Side-chain replacements in an antibody against chagasin domain-containing protein

The target is a proteinase inhibitor I42 chagasin domain-containing protein from Cytophagales.

Target sequence (residues cited without a prefix): MKTRLAIALIIITTWSCQQKPKLMGTTIKVGESITHELEGNPTTGYTWQYKAESPEIVKITEEIVSENKDGMVGTPSKFKYKIKGIKSGSTQILFTYQRSWEKDVAPAQTDTLTVNVE

Starting antibody Fv (heavy chain H: and light chain L:, each numbered sequentially): VH: QVQLQESGPGLVKPSETLSVTCTVSGGSISSSRYFWGWIRQPPGKGLEWIGSISYEGHAFYNPSLKSRVTISVDTSKNQFSLKLSSVTAADTAVYYCARIYDELFSKGSGYPSLYIDHWGQGTLVTVSS VL: DIQMTQSPSTLSASVGDSVTITCRASQSIINALAWYQQKPGKAPKLLIYKASSLQSGVPSRFSGSGSGTEFTLTISSLQPDDFATYYCQQGYGLLLTFGQGTKLEIK

Co-folded model of the target and the binder:
Amino acid sequence: MKTRLAIALIIITTWSCQQKPKLMGTTIKVGESITHELEGNPTTGYTWQYKAESPEIVKITEEIVSENKDGMVGTPSKFKYKIKGIKSGSTQILFTYQRSWEKDVAPAQTDTLTVNVE
Amino acid sequence: QVQLQESGPGLVKPSETLSVTCTVSGGSISSSRYFWGWIRQPPGKGLEWIGSISYEGHAFYNPSLKSRVTISVDTSKNQFSLKLSSVTAADTAVYYCARIYDELFSKGSGYPSLYIDHWGQGTLVTVSS
Amino acid sequence: DIQMTQSPSTLSASVGDSVTITCRASQSIINALAWYQQKPGKAPKLLIYKASSLQSGVPSRFSGSGSGTEFTLTISSLQPDDFATYYCQQGYGLLLTFGQGTKLEIK
Repeated sequence: MKTRLAIALIIITTWSCQQKPKLMGTTIKVGESITHELEGNPTTGYTWQYKAESPEIVKITEEIVSENKDGMVGTPSKFKYKIKGIKSGSTQILFTYQRSWEKDVAPAQTDTLTVNVE
Repeated sequence: QVQLQESGPGLVKPSETLSVTCTVSGGSISSSRYFWGWIRQPPGKGLEWIGSISYEGHAFYNPSLKSRVTISVDTSKNQFSLKLSSVTAADTAVYYCARIYDELFSKGSGYPSLYIDHWGQGTLVTVSS
Repeated sequence: DIQMTQSPSTLSASVGDSVTITCRASQSIINALAWYQQKPGKAPKLLIYKASSLQSGVPSRFSGSGSGTEFTLTISSLQPDDFATYYCQQGYGLLLTFGQGTKLEIK
């Protein structure tokens, strides 16, 4: 009885001691980059913001590409993120789609990307 | 039951600033679901959107008027206001305040759609010497 | 800037007729279109939102259809109260645009 409980606690303890970010996300080498694309419509006042949990691990560059069809306004834009591995480790990147001026309002959309740098 | 009522001087001299205030009753102006807007209509002519404001104070304007327009909000009085500078006879119009429903905000998913669900009764502002 | 072109400018009809008013957007607005009715000396009144949704209290003889760039307002079995000016309005983004209006006159 006590030995089975101790084994269960050991199993729970050993599992909780393991960080498992490597099984959830994309793995790149230092110096490699990946692209992550999100769709938005800035004419609505909504834009994507991004924040890395550990910003020293990756460098993120944003490019917003509007598909301009004969000067049309309000067409969707692509928010392209180039994510470069800088330092070995793991980080989450949280993307939020929201209006910058709205107080106490949850983002309309969220996206989370886990990057493992080796 | 929300009601919107415009108030302000009905006569403005050329080159001066036109000013109209909208008082909101039967509901709070402090709501992220709505924008608060101004629309004008010259006599016998169509409707022109001037601009809108959120209760947080974030304003956005018709590009053709943007250099002359300021919209402000006073949540403590449940009011929002329009100022239009350097007026001419072309600015003579009925000025309407409006509550603009933001369909995208209400559900977060689907397509954007902004529409006016309540209008004030309008106030004529004449620009004349 | 999204331009809205409304036609016809004037429409003559009799009580009991069915009429259609069209509104064209310079680019796709998906379904972000509203229709308003305005009688002389009065503020406009919302009839239709999201292209086809009927506002509460509006008679069912009013209907809206369309998506993308082309939209219609249909008024079946015209009543005397329906002779007014009608406006479409796009609300795809923060910058709103109205059509020029259609005056519906009694023949």

All structures and outcomes here are computed, so each verdict reflects a prediction and not an assay.

Round 1. The replacement is P to T at position H:112, where the CDR-H3 proline rests against T44. The modelled interface deteriorates, and the starting design remains the reference. No reliable pose emerges; in this background, the loop may depend on proline's rigidity.

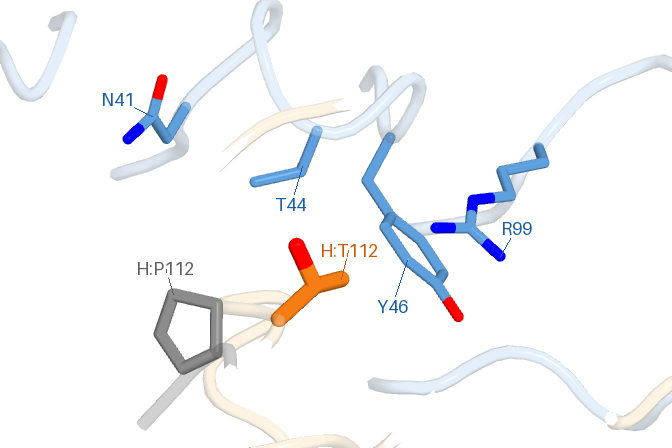
P to T at H:112 near N41, T44, Y46 and R99, with the old side chain gray, the new one orange and target residues blue. Here and below, any dashes link polar atoms that lie close in one sampled model; only those that persist from model to model count as bonds in the text.

Round 2. L to K at position H:104 accompanies G to S at H:108. The leucine lies against Y46, and the glycine grazes A108. Predicted affinity rises, making this the reference. H:K104 forms a salt bridge with E102 and contacts V105, despite the like charge of nearby R99. H:S108 has no stable contact, while H:F105 gains a backbone hydrogen bond to Y46 and packing against A108 and Q109. Charge pairing and a reseated loop plausibly help, but neither replacement is tested alone.

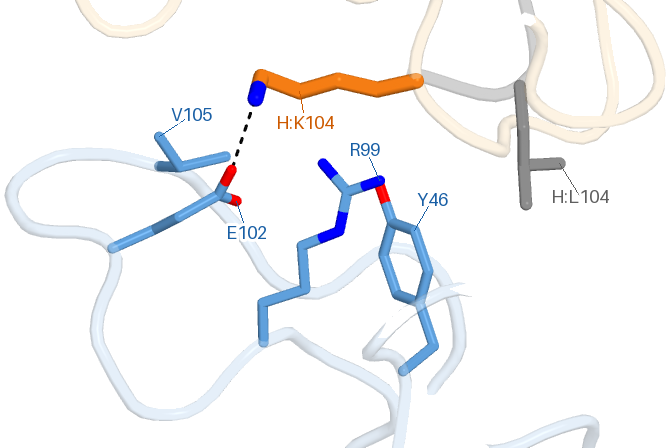
L to K at H:104, with Y46, R99, E102 and V105.

Round 3. Y to H at position H:55 joins P to D at H:112. The tyrosine brushes K103, and the proline contacts T44. The variant is far inferior by the score. H:D112 meets Y46, H:H55 has no lasting partner, and the pose shifts, separating H:F35 from W101 and H:E56 from K103. Burying an aspartate's charge may be costly.

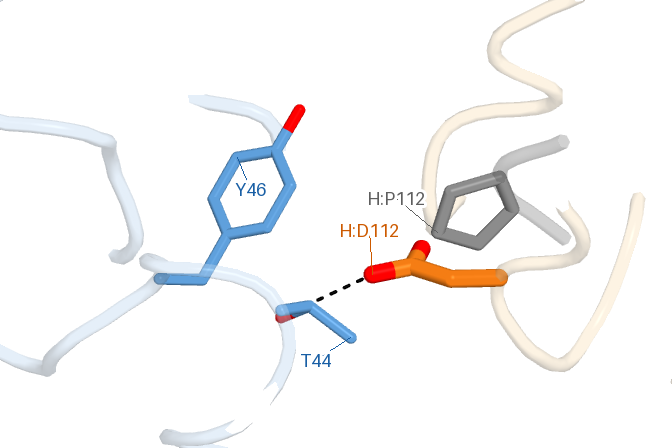
P to D at H:112, with T44 and Y46.

Round 4. The replacements are F to Q at position H:35, S to T at H:54 and Y to L at H:55. The phenylalanine packs against R99 and W101; the serine and tyrosine skim W101 and K103, respectively. Predicted affinity falls. H:Q35 only grazes R99, H:T54 still skims W101, and H:L55 has no stable contact. H:E56 loses K103, and L:L94 loses G45. Removing the aromatic ring is a likely contributor.

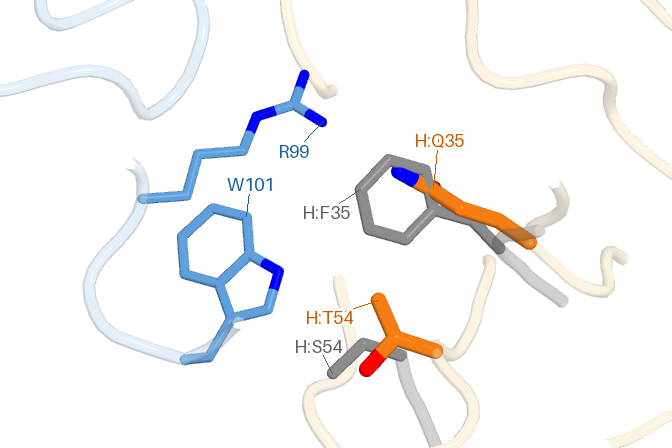
F to Q at H:35 and S to T at H:54, with R99 and W101.

Round 5. Q to P at position L:27 replaces a CDR-L1 glutamine that touches V73 and hydrogen-bonds to its backbone. The modelled interface improves, and the proline enters the reference. It packs against M72 and G74, while L:Y92 gains contact with T44. Nonpolar packing on this target loop apparently outweighs the lost hydrogen bond.

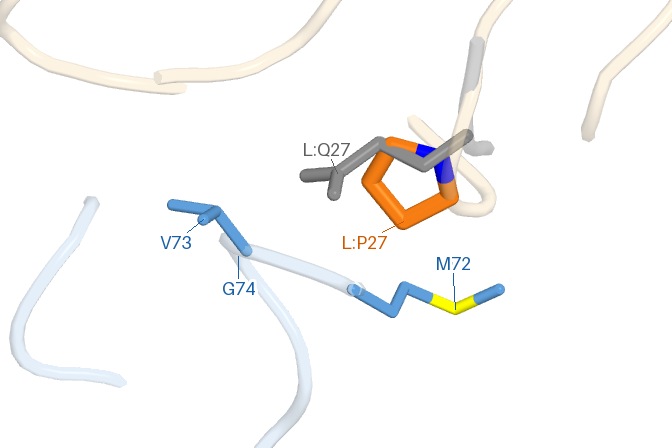
Q to P at L:27, with M72, V73 and G74.

Round 6. This round combines H to L at position H:58, D to W at H:102 and Y to S at L:92. The histidine contacts W101, the aspartate forms a salt bridge with R99 near E102, and the tyrosine hydrogen-bonds to N41 and packs against N41 and T44. Predicted affinity falls sharply. The model cannot place the antibody with confidence, perhaps because a charge pair and a hydrogen bond are removed together.

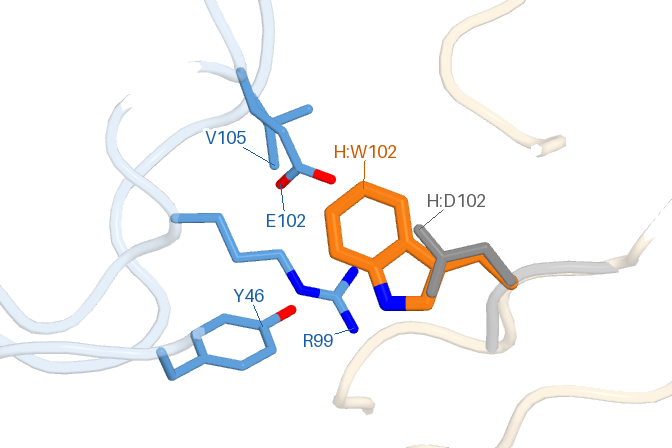
D to W at H:102, overlaid on the earlier pose, with Y46, R99, E102 and V105.

Round 7. S to R at position H:32 comes with F to T at H:35 and L to Y at L:94. The serine brushes V105, and the phenylalanine lies against R99 and W101. The leucine contacts T44, G45 and W101, with a backbone-to-backbone hydrogen bond to T43. The modelled interface deteriorates greatly. The pose is uncertain, possibly because two nonpolar neighbours of W101 change at once.

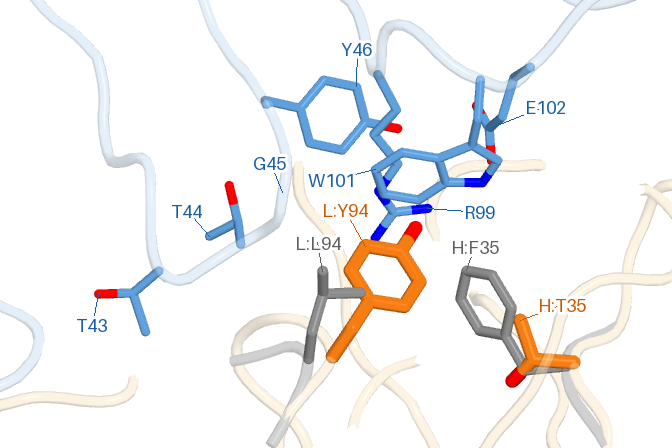
L to Y at L:94 and F to T at H:35, overlaid on the earlier pose, with T43, T44, G45, R99 and W101.

Round 8. L to T at position L:94 alters the same leucine, beside T43, T44, G45 and W101, on its own. By the score, the result is far inferior. Threonine keeps the backbone bond and T44 contact but misses G45 and W101. H:K104 also loses V105, and L:Y92 loses T44. New contacts elsewhere with W101, V73 and G74 do not compensate, suggesting that leucine's nonpolar reach matters.

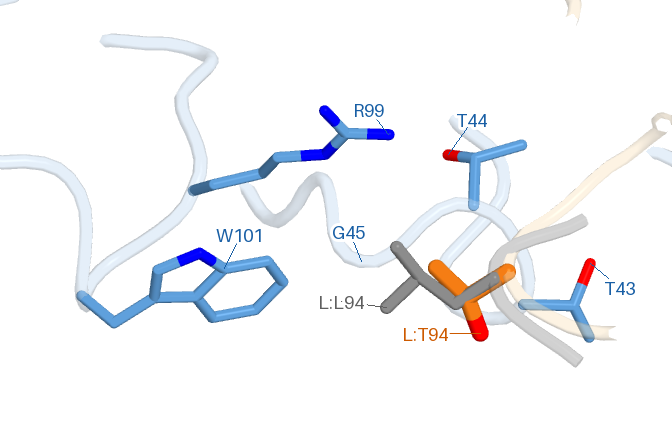
L to T at L:94, with T43, T44, G45, R99 and W101.

Round 9. The replacements are H to F at position H:58, Y to L at L:92 and L to F at L:94. The old residues contact, respectively, W101; N41 and T44; and T43 through G45 plus W101. Predicted affinity falls steeply. No dependable pose is found. Leucine cannot reproduce the tyrosine's hydrogen bond, and a ring may crowd L:94, though these effects cannot be separated.

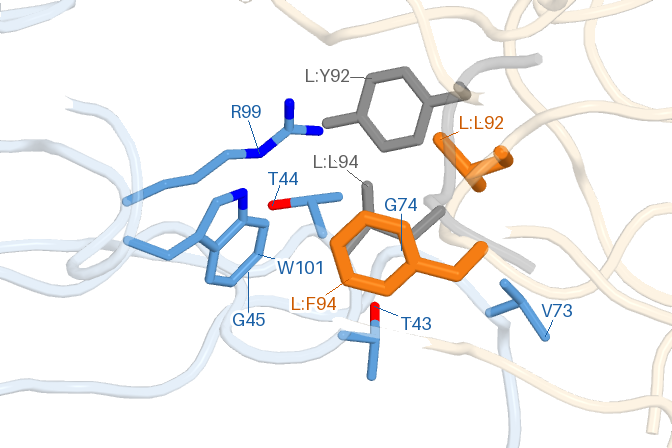
L to F at L:94 and Y to L at L:92, with T43, T44, G45, V73, G74, R99 and W101.

Round 10. F to E at position H:35 puts an acid in place of the ring touching R99 and W101. The modelled interface deteriorates severely. The antibody adopts a different pose, with no persistent partner for the glutamate. This site seems to need a broad nonpolar face more than a countercharge for R99.

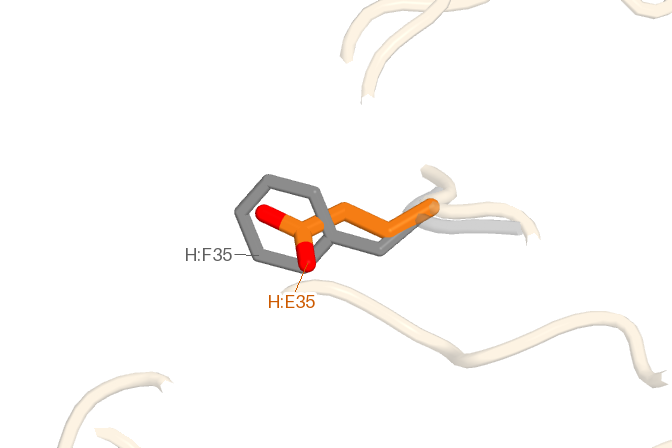
F to E at H:35, with the old binder overlaid on the new pose and no target residue near enough to draw.

Round 11. N to D at position L:31 changes a residue with no stable target contact. The variant scores as inferior to the reference. The aspartate also lacks a partner, while H:P112 loses a contact with Y46. The contacts leave the cause unclear.

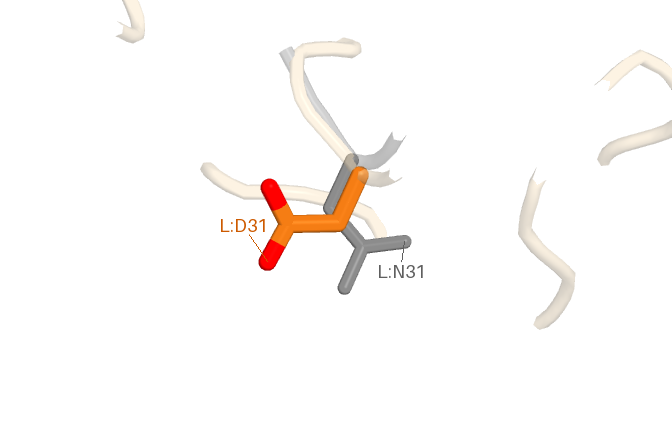
N to D at L:31, with no target residue near enough to draw.

Round 12. F to N at position H:105 replaces a residue that packs against Y46, Y97, A108 and Q109 and hydrogen-bonds to Y46 through the backbone. Predicted affinity falls. Asparagine retains the bond and the Y46 and A108 contacts, but loses Y97 and Q109. The smaller, polar side chain probably covers these strands less well.

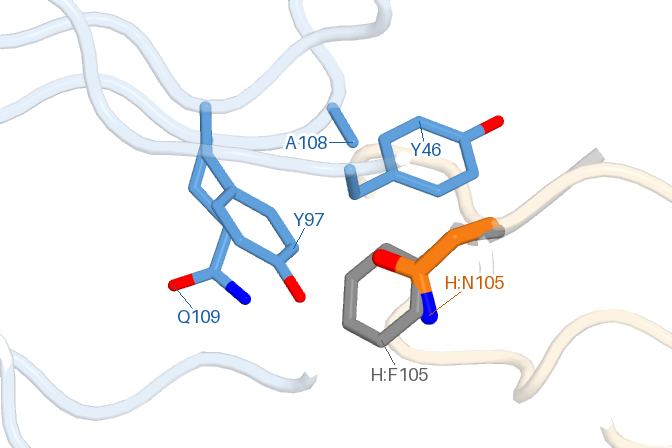
F to N at H:105, with Y46, Y97, A108 and Q109.

Round 13. P to T at position H:112 joins P to I at L:27 and G to S at L:93. The heavy-chain proline contacts T44 and Y46, the light-chain proline contacts M72 and G74, and the glycine grazes T43 and T44. This variant is superior by the score and becomes the reference. H:T112 and L:I27 preserve their predecessors' contacts, L:I27 adds T75, and L:S93 packs against T43, although L:Y92 loses T44 and L:L94 loses W101. The added light-chain packing may explain the gain. Threonine at H:112, unfavorable in round 1, is either tolerated here or outweighed by its companions.

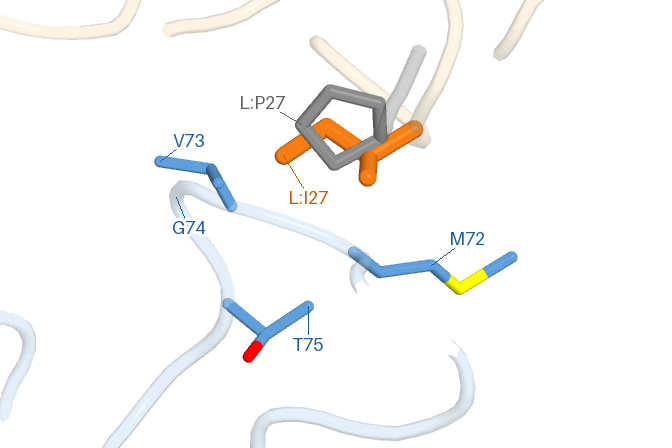
P to I at L:27, with M72, V73, G74 and T75.

Round 14. S to I at position H:54 comes with F to W at H:105 and S to T at L:93. H:S54 brushes W101, H:F105 engages Y46, Y97 and Q109, and L:S93 touches T43. The modelled interface deteriorates markedly. H:I54 and H:F60 now pack against W101, and L:T93 keeps T43, but H:W105 has no stable contact. H:F35 loses R99, H:E56 its packing on K103, and H:K104 loses V105. Tryptophan may be too bulky for the site.

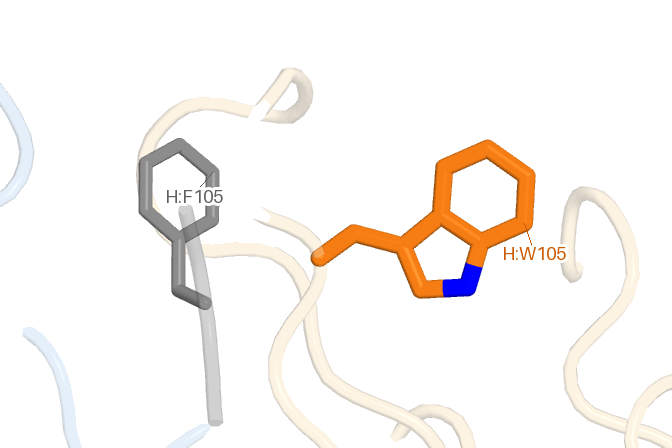
F to W at H:105, with the old binder overlaid on the new pose and no target residue near enough to draw.

Round 15. The replacements are E to S at position H:56, H to Y at H:58 and I to Q at L:27. The glutamate contacts W101 and K103, hydrogen-bonding to the latter's backbone. The histidine touches W101, and the isoleucine covers M72, G74 and T75. Predicted affinity falls. H:S56 bonds to the W101 backbone instead, H:Y58 keeps W101, and L:Q27 contacts V73 and G74. L:L94 regains W101, while H:K104 loses V105. Giving up K103, M72 and T75 plausibly contributes to the decline.

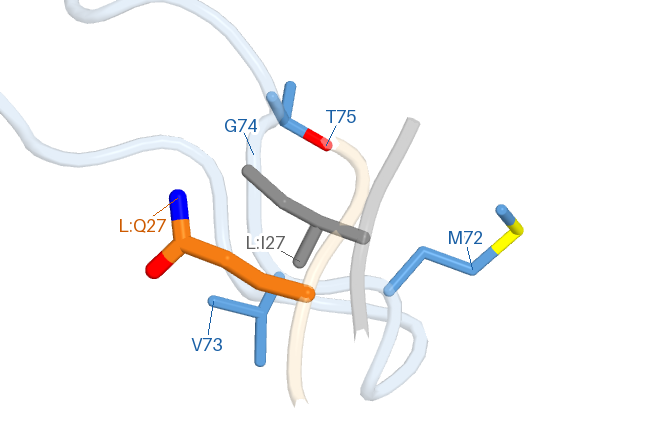
I to Q at L:27, with M72, V73, G74 and T75.

Round 16. Y to S at position H:55 accompanies D to S at H:102 and F to M at H:105. The tyrosine skims D104, the aspartate pairs with R99, and the phenylalanine engages Y46, Y97 and Q109. The score marks the variant as far inferior. No trustworthy pose results, perhaps because CDR-H3 loses both a salt bridge and an aromatic anchor.

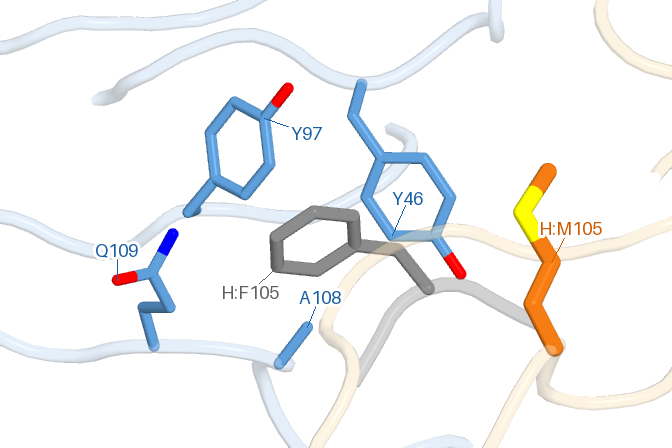
F to M at H:105, overlaid on the earlier pose, with Y46, Y97, A108 and Q109.

Round 17. This round combines Y to F at position H:55, E to K at H:56 and T to G at H:112. The tyrosine grazes D104, the glutamate engages W101 and K103, and the threonine contacts T44 and Y46. Predicted affinity falls substantially. H:K56 forms a salt bridge with D104, L:S93 bonds to the T43 backbone, and L:L94 reaches W101. However, H:F55 and H:G112 have no lasting contacts, and H:F35 loses W101. The gains apparently cannot offset the lost packing.

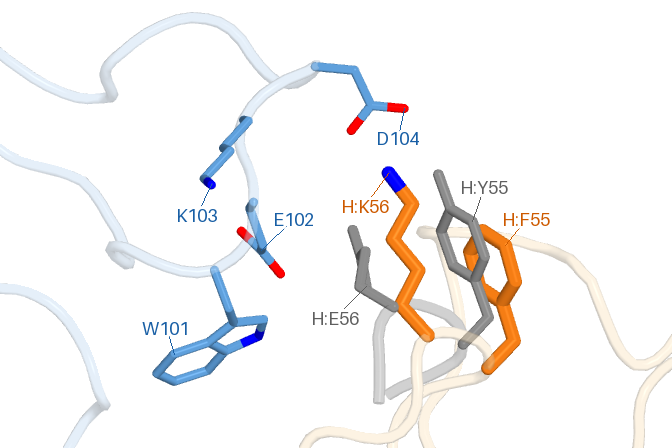
E to K at H:56 and Y to F at H:55, with W101, E102, K103 and D104.

The best design comes from round 13 and carries H:K104, H:S108, H:T112, L:I27 and L:S93. Its interface is confidently predicted and far superior to the starting one by the score.

Final sequence: VH: QVQLQESGPGLVKPSETLSVTCTVSGGSISSSRYFWGWIRQPPGKGLEWIGSISYEGHAFYNPSLKSRVTISVDTSKNQFSLKLSSVTAADTAVYYCARIYDEKFSKSSGYTSLYIDHWGQGTLVTVSS VL: DIQMTQSPSTLSASVGDSVTITCRASISIINALAWYQQKPGKAPKLLIYKASSLQSGVPSRFSGSGSGTEFTLTISSLQPDDFATYYCQQGYSLLLTFGQGTKLEIK

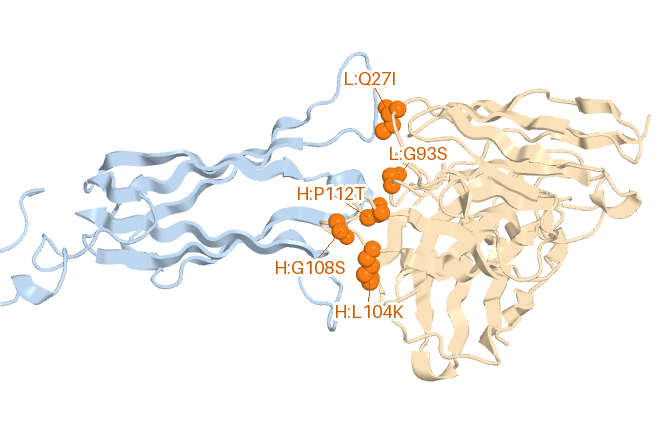
The whole final complex, with the target pale blue, the binder pale orange and side chains that differ from the start as orange spheres.

The predictions favor phenylalanine at H:35 against R99 and W101, phenylalanine at H:105 across Y46, Y97 and Q109, leucine at L:94 beside T44 and G45, and a nonpolar residue at L:27 against M72 and G74. Single replacements support each preference. With less certainty, they favor an acid at H:102 for R99, lysine at H:104 for E102, glutamate at H:56 for the K103 backbone, histidine at H:58 against W101, and serine at L:93 against T43. At H:112, proline or threonine can cover T44 and Y46, depending on the background.

The predictions discourage polar substitutes at H:35, H:105 and L:94, and an acid at L:31. Combined replacements also caution against larger rings at H:105 or L:94, removing L:Y92, and trading established packing for a new salt bridge.